# Nanobody swaps against a DUF6968 domain protein

The starting nanobody covers a mixed surface on a DUF6968 domain-containing protein from Hyphomicrobiales: strand residues with hydrophobic side chains, a loop carrying a proline and an aspartate, and a helical patch with tyrosine and glutamine. Nothing here is measured, as all effects on binding come from computed structures of the complex and computed assessments of their interfaces.

Target: MLIATRILHIITGASRLPCEVRIHAPEHAGRSWKCRYEIDWPDGARSSAGHGMDAVQALTLTLHRIASDLYASPYHQQGALMFDTPGSGYGFPAIGNLRHRLVGQDATDDGK

Starting nanobody: EVQLVESGGGLVQAGGSLRLSCVASGITLKDNILAWYRQPPGNERDWVATILDKGTNYADSVKGRFTVSRDNAKNTLYLQMNSLEPEDTATYYCWDALNKIWGQGTLVTVSS

Predicted structure:
């Protein structure tokens, strides 16, 4: 079950190509929980999941994985990936080893 | 009307080189994201390389051997393949991310 989406864009020349992030409801995966997500990169959609001891942890870890995937992407490195405005960040919570790479609102430590 | 036509495939010895072409019509290459994919016999299509105005990206398996480029005057995308291996045998496709259009493909066979 799809529970949340965010539309990012990839800027190339005069064009803006949508790049949708989709998050699905956490579900049982044997003795743990799994939260699937997809990122529709223009050169190939990718699916992955966060895993946790319960639904909340699986969801939380999925949000961290999404942040990591966005910042590791070649589109971020090229300055082509955008949410809302260029350089404003992507709005997904990041963990400590990612902090030095964050831009815009993502660099704000308001998620205490 | 958007069309993509690949050419330049053929039989080549391992260690050899080949250049593929993708002639595009109905698009402006500079304002697009274009990619090469390949489909090995009996397998799914695998991403090879992507080009946009901000840069190029390569699959790990082809880095250092393959180079994607474009000629805006001829509206043509190229894939230069060097140091070919039998595992590079596949039908190669170009793909237009803006319009979501595939070419018809060109077969590359690498013999040992």
């Amino acid at each position: 079950m799809l529970i949340a989406t965010r539309i990012l864009h990839i800027i190339t020349g005069a064009s803006r190509l949508p790049c949708e992030v989709r998050i699905h409801a956490p579900e049982h995966a044997g003795r743990s929980w799994k939260c699937r997500y997809e990122i529709d990169w223009p050169d190939g959609a990718r699916s992955s999941a966060g895993h946790g001891m319960d639904a909340v942890q699986a969801l939380t870890l999925t949000l961290h994985r999404i942040a990591s995937d966005l910042y590791a992407s070649p589109y971020h490195q090229q300055g082509a990936l955008m949410f809302d405005t260029p350089g404003s960040g992507y709005g997904f919570p990041a963990i400590g080893n990612l902090r030095h790479r964050l831009v815009g609102q993502d660099a704000t430590d308001d998620g205490k | 009307e958007v069309q993509l036509v690949e050419s330049g495939g053929g039989l080549v010895q391992a260690g050899g080189s080949l250049r593929l072409s993708c002639v595009a019509s109905g698009i402006t290459l500079k304002d697009n994201i274009l990619a090469w994919y390949r489909q090995p016999p009996g397998n799914e299509r695998d991403w090879v390389a992507t080009i946009l105005d901000k840069g190029t990206n390569y699959a790990d398996s082809v880095k250092g051997r393959f180079t994607v480029s474009r000629d805006n005057a001829k509206n043509t995308l190229y894939l230069q393949m060097n140091s070919l291996e039998p595992e590079d045998t596949a039908t190669y496709y170009c793909w237009d991310a803006l319009n979501k259009i595939w070419g018809q493909g060109t077969l590359v066979t690498v013999s040992s």

Numbering is sequential along each chain, with no antibody scheme. Residues belong to the nanobody unless marked as the target's. Each trial makes one swap in the current lead, meaning the best design so far.

## Trial 1: Ala35Ser

Ala35 in CDR1 only grazes target Asp43. Serine is predicted to be tolerated, and the starting design remains the lead. The new side chain is just as peripheral, so its hydroxyl probably adds little. Elsewhere, Lys54 gains contact with target Ile11, while Tyr37 loses its hydrogen bond to target Gly44.

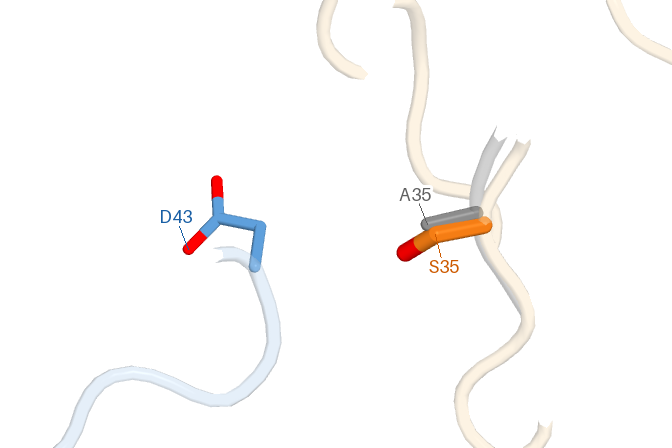
Ala35Ser beside target Asp43, with the old side chain gray, the new one orange and target residues blue. These views use one predicted model apiece and draw its polar contacts as dashes; only those that persist from model to model count as bonds in the text.

## Trial 2: Asp53Arg

Asp53 in CDR2 packs against target Thr12 and hydrogen-bonds to both it and the backbone of target Gly13. Arginine is predicted to impair binding severely. No reliable pose emerges, perhaps because such a long side chain cannot fit here.

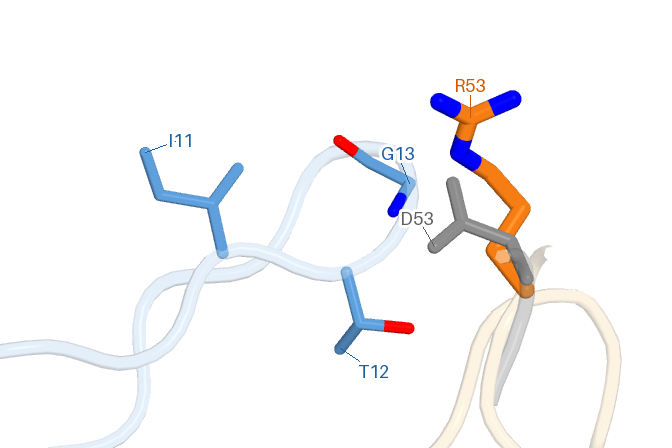
Asp53Arg overlaid on the earlier pose, with target Ile11, Thr12 and Gly13.

## Trial 3: Asp31Gly

Asp31 in CDR1 rests on target Ala14 and hydrogen-bonds to it and to target Ser15. Glycine is expected to enhance affinity, and this design becomes the current lead.

The pose shifts, and the Gly31 backbone hydrogen-bonds to target Thr12, which Asn32 releases. Ile33 leaves target Ile10 and gains target Asp43 and Tyr75. Trp47 reaches target Arg46, and Tyr37 loses its bond to target Gly44. Removing the side chain may let the nanobody settle into a better overall fit.

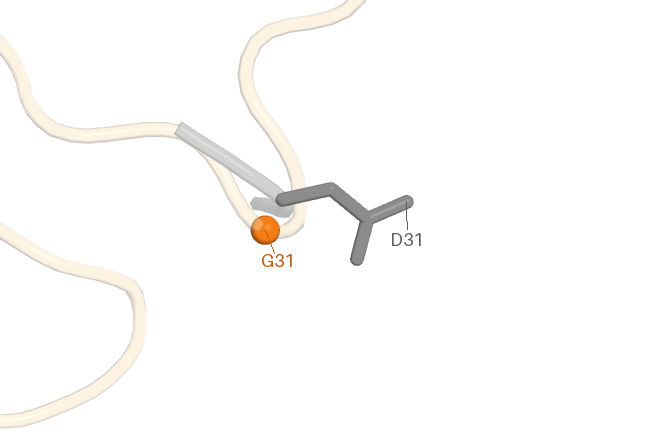
Asp31Gly, with the old binder overlaid on the new pose and no target residue close enough to draw.

## Trial 4: Leu98Trp

Leu98 in CDR3 now lies at the fringe of target Thr12 and Leu17. With tryptophan, the nanobody is expected to be a much weaker binder. Its placement becomes uncertain, suggesting that a rigid double ring fits poorly where leucine sits.

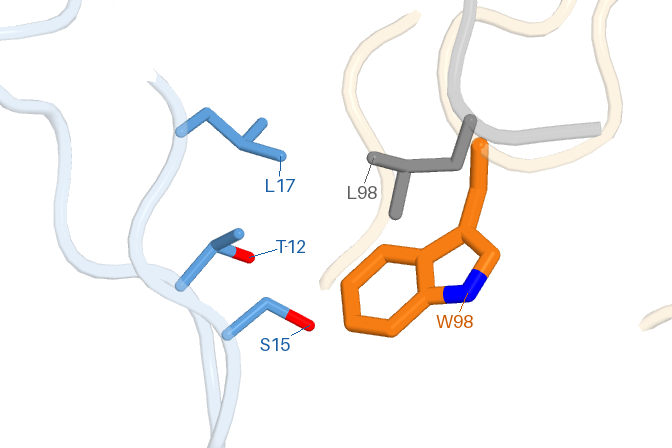
Leu98Trp overlaid on the earlier pose, with target Thr12, Ser15 and Leu17.

## Trial 5: Leu52Phe

Leu52 in CDR2 nestles against target Pro74, Tyr75 and Gln78. Phenylalanine is predicted to be highly damaging, leaving no convincing complex. Both side chains are hydrophobic, so the likely problem is the ring's size and shape against the helix.

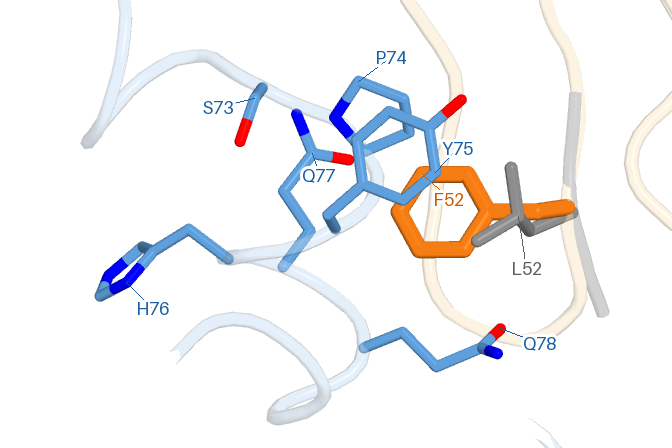
Leu52Phe overlaid on the earlier pose, with target Ser73 through Gln78.

## Trial 6: Ala97Val

Ala97 in CDR3 touches target Asp43. Valine is predicted to strengthen binding and is carried forward. It packs against both target Pro42 and Asp43, contacts that Ile33 gives up, while the Gly55 backbone gains a hydrogen bond to target Gln78. The extra methyl groups plausibly fill space beside the nonpolar proline ring.

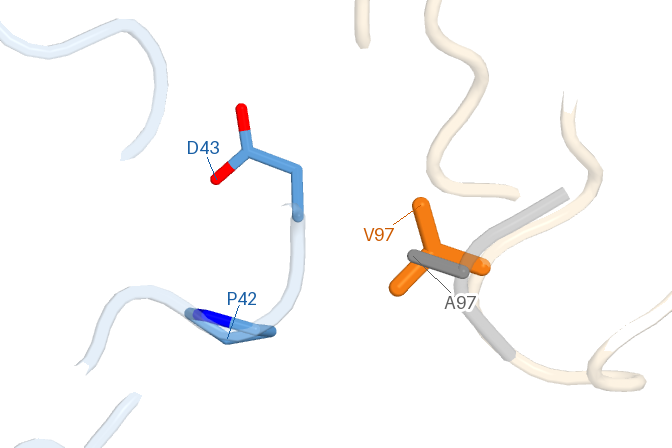
Ala97Val beside target Pro42 and Asp43.

## Trial 7: Leu98Thr

In the current lead, Leu98 leans on target Thr12. Threonine is expected to reduce affinity sharply, and no dependable pose is found. With both a larger and a smaller, more polar replacement faring badly, leucine's hydrophobic shape seems to matter.

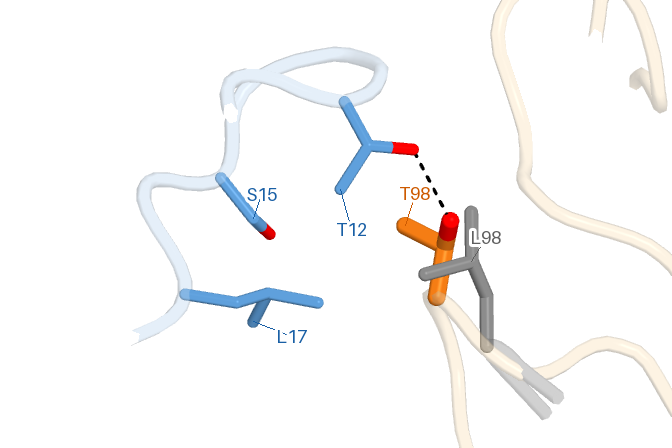
Leu98Thr beside target Thr12, Ser15 and Leu17.

## Trial 8: Trp95Arg

Trp95 in CDR3 lies against target Asp43. Arginine is predicted to leave binding about the same, so the lead keeps tryptophan. Despite its positive charge, Arg95 only brushes target Pro42 and Asp43, with no salt bridge. Ile33 gains contact with target Thr12, Trp47 trades its hydrogen bond to target Asp43 for packing, and Gly55 loses its bond to target Gln78. These changes may roughly cancel.

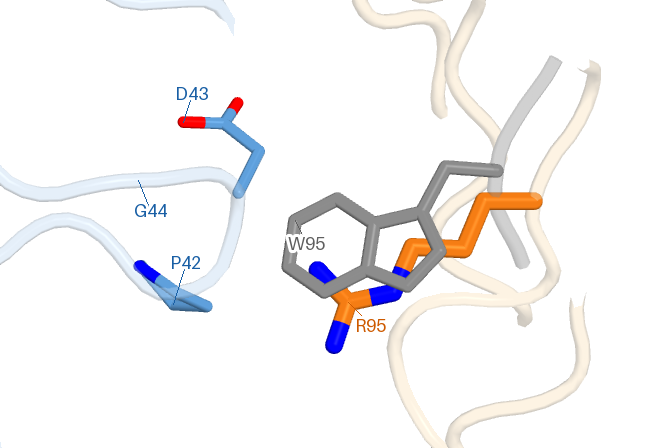
Trp95Arg beside target Pro42, Asp43 and Gly44.

## Trial 9: Asp53Gly

Asp53 now engages the target only through a backbone hydrogen bond to its Gln78. Glycine is predicted to improve binding, giving a new lead.

Gly53 scarcely meets target Gln78. Leu98 gains contact with target Leu17, but Leu52 leaves target Pro74 and Gly55 loses its bond to target Gln78. The contacts do not readily explain the gain, though glycine may relieve strain in the CDR2 turn.

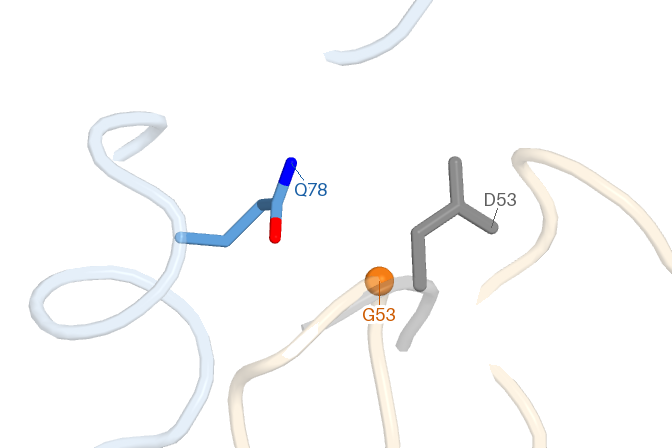
Asp53Gly beside target Gln78.

## Trial 10: Thr50Asn

Thr50 in CDR2 hydrogen-bonds to target Asp43 and packs against both it and target Pro74. Asparagine is predicted to weaken binding greatly, with no credible docked arrangement. It can still donate hydrogen bonds, but probably cannot match the geometry of threonine's hydroxyl and methyl.

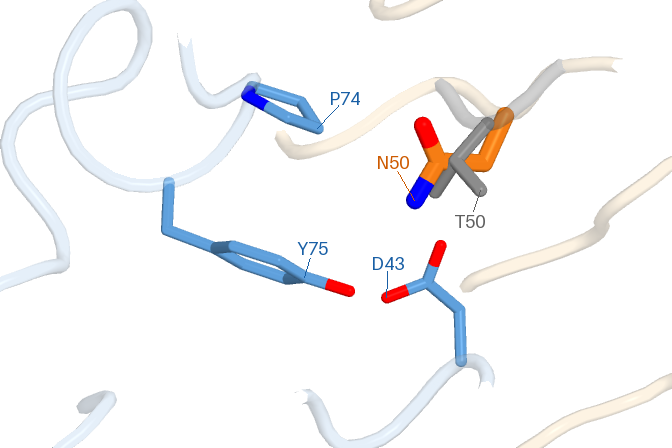
Thr50Asn overlaid on the earlier pose, with target Asp43, Pro74 and Tyr75.

## Trial 11: Lys54Gln

Lys54 in CDR2 lies along target Gln78 and makes a backbone hydrogen bond to it. A switch to glutamine is expected to reduce affinity substantially, and the pose becomes unreliable. The contacts offer no clear reason, since glutamine could make the same backbone bond.

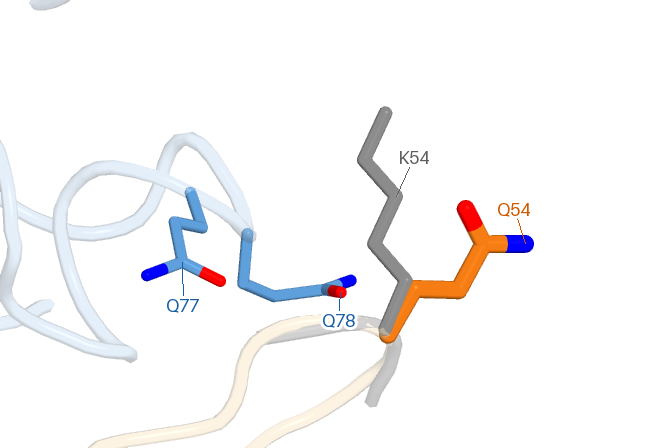
Lys54Gln overlaid on the earlier pose, with target Gln77 and Gln78.

## Trial 12: Thr56Tyr

The backbone of Thr56 in CDR2 hydrogen-bonds to target Gln77. Tyrosine is predicted to be very damaging and yields no trustworthy complex. A large ring in place of a small polar group may disturb the loop that presents this bond.

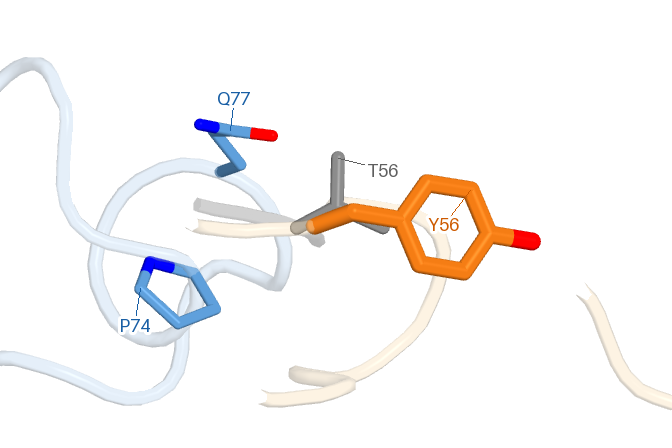
Thr56Tyr overlaid on the earlier pose, with target Pro74 and Gln77.

## Trial 13: Thr56Val

Valine replaces the same threonine, whose backbone holds target Gln77. This variant is expected to be a far weaker binder, again without a well-defined pose. Valine is almost threonine's shape, which points to the missing hydroxyl as the cause.

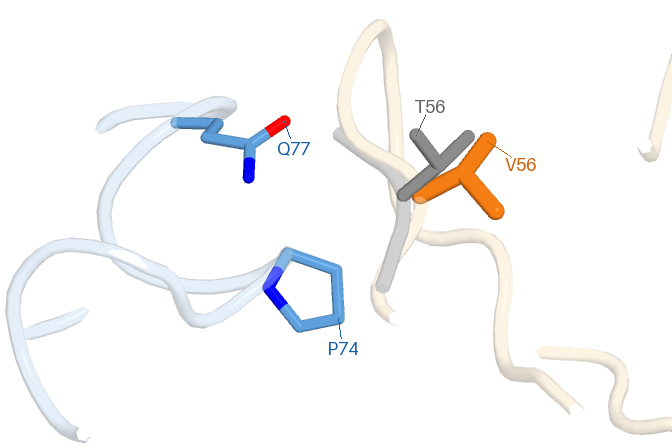
Thr56Val overlaid on the earlier pose, with target Pro74 and Gln77.

## Trial 14: Gly55Gln

Gly55 in CDR2 skims target Pro74, Gln77 and Gln78. Glutamine is predicted to impair binding heavily. The nanobody cannot be placed with confidence, possibly because a side chain crowds the helix or the turn needs glycine's backbone freedom.

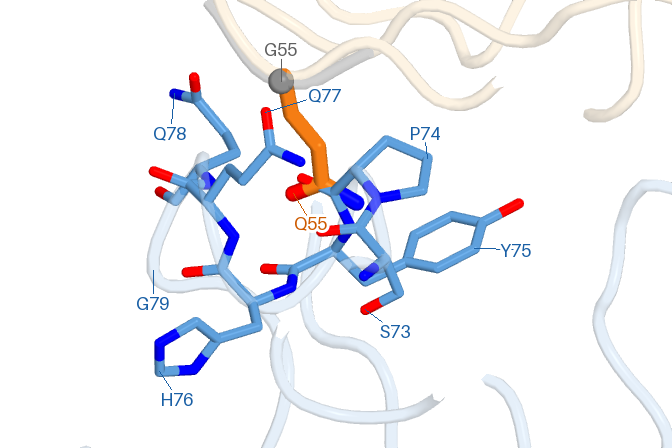
Gly55Gln overlaid on the earlier pose, with target Ser73 through Gly79.

## Trial 15: Val97His

Val97 sits against target Pro42 and Asp43. Histidine here is predicted to weaken binding drastically, and no clear pose results. Its larger, polar ring probably suits the space by the proline less well than a compact hydrophobe.

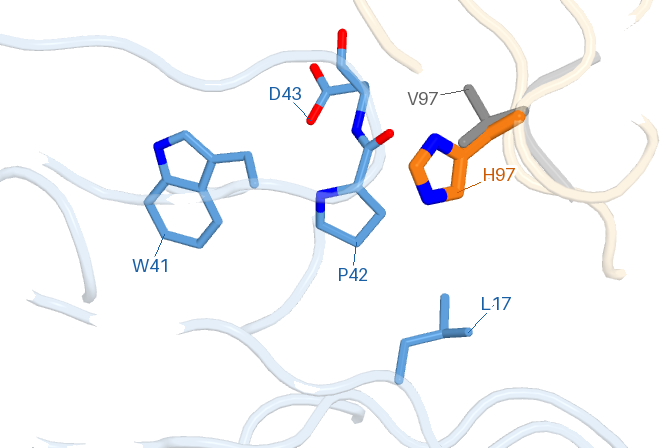
Val97His overlaid on the earlier pose, with target Leu17, Trp41, Pro42 and Asp43.

## Trial 16: Thr56Ser

Serine takes the place of Thr56, the backbone partner of target Gln77. The swap is predicted to be tolerated, with no clear gain, so threonine stays. The hydrogen bond survives. Taken with tyrosine and valine, this suggests a need for a small side chain with a hydroxyl, perhaps to hold the loop's shape.

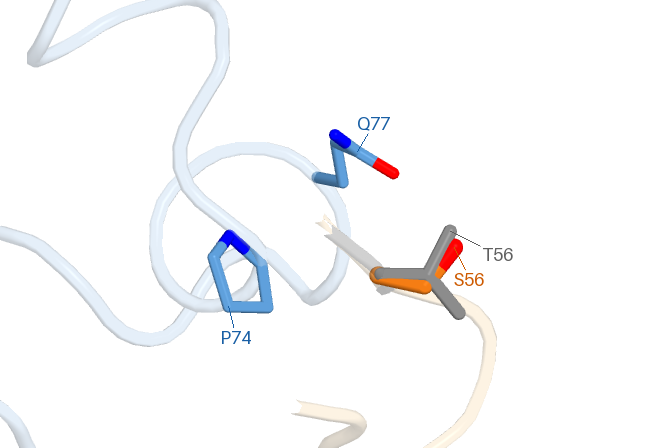
Thr56Ser beside target Pro74 and Gln77.

## Trial 17: Val97Gly

Glycine removes the Val97 side chain that covers target Pro42 and Asp43. This is expected to reduce affinity steeply, and the complex is no longer reliably modelled. Lost packing and a looser CDR3 are both plausible causes.

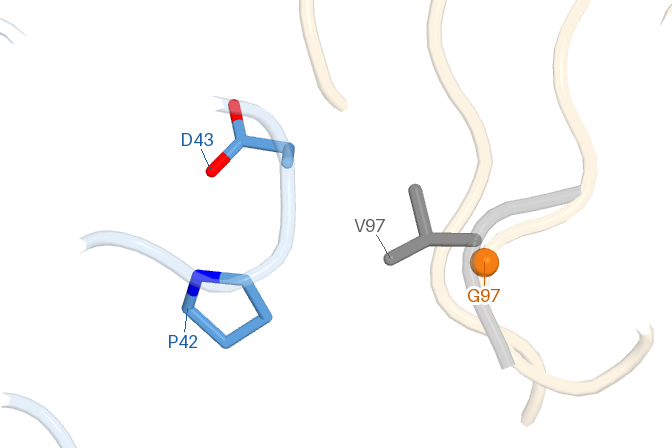
Val97Gly overlaid on the earlier pose, with target Pro42 and Asp43.

## Trial 18: Gly53Asn

Gly53 has only glancing contact with target Gln78. Asparagine is predicted to be severely damaging, with no believable pose. The turn seems to prefer glycine, although the contacts do not explain why the similarly sized aspartate was workable in earlier leads.

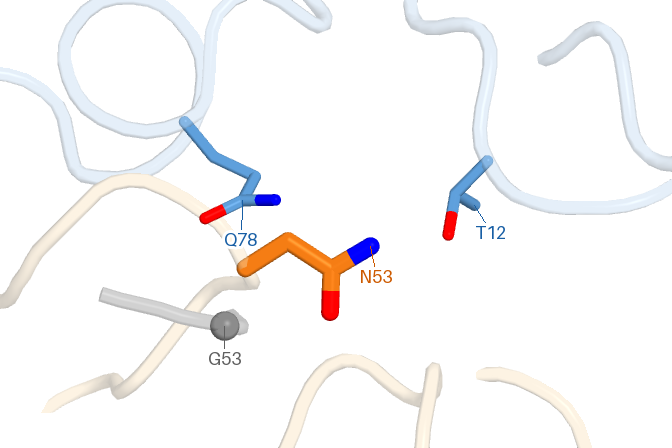
Gly53Asn overlaid on the earlier pose, with target Thr12 and Gln78.

## Trial 19: Ile33Asp

Ile33 in CDR1 spans target Pro42 and Tyr75. Aspartate is predicted to impair binding badly, leaving the pose unresolved. It likely sacrifices hydrophobic packing while putting a negative charge near target Asp43.

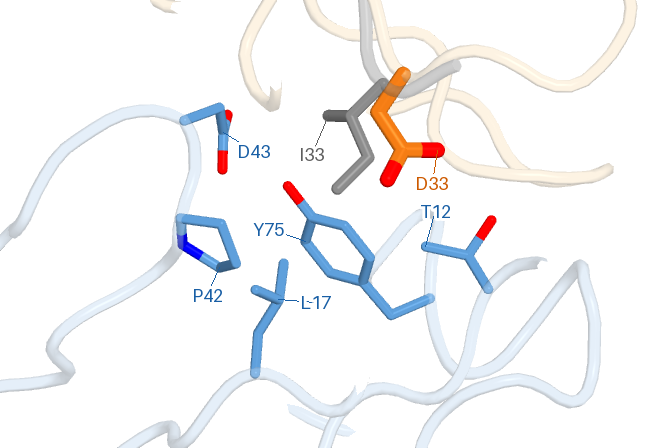
Ile33Asp overlaid on the earlier pose, with target Thr12, Leu17, Pro42, Asp43 and Tyr75.

## The resulting design

The best design overall is Asp31Gly/Asp53Gly/Ala97Val. It is expected to be a much stronger binder than the start, though its modelled interface carries only moderate confidence.

Final nanobody: EVQLVESGGGLVQAGGSLRLSCVASGITLKGNILAWYRQPPGNERDWVATILGKGTNYADSVKGRFTVSRDNAKNTLYLQMNSLEPEDTATYYCWDVLNKIWGQGTLVTVSS

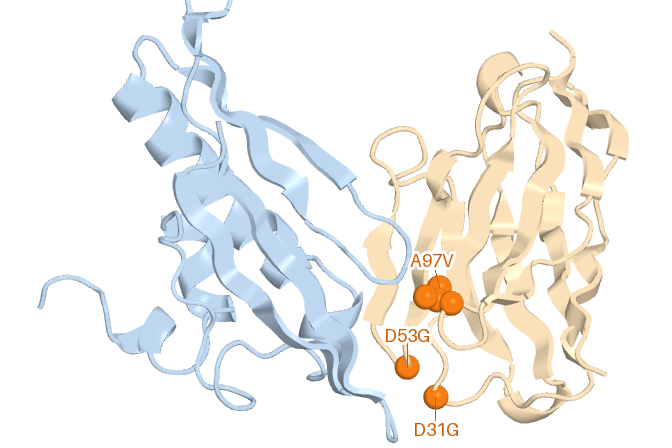
The final complex, with the target pale blue, the nanobody pale orange and the changed side chains as orange spheres.

## What this target wants

The predictions favor medium-sized aliphatic side chains on the nonpolar patches: Ile33 between target Pro42 and Tyr75, Leu52 on target Thr12, Tyr75 and Gln78, Val97 on target Pro42 and Asp43, and Leu98 on target Leu17.

Target Asp43 is the polar hub. It hydrogen-bonds with Thr50 and framework Trp47, and through its backbone with framework Tyr37. Trp95 packs against it, though arginine there is predicted to be tolerated.

Along the target's helix, the models favor a CDR2 with glycine at 53 and 55, lysine at 54, and threonine or serine at 56, presenting backbone hydrogen bonds to target Gln77 and Gln78 while Asn57 covers target Pro74. Glycine is also preferred to aspartate at 31, where the backbone meets target Thr12.

The predictions argue against rings at 52, 56, 97 and 98, shrinking 97 or 98, negative charge at 33, asparagine at 50, and losing the hydroxyl at 56.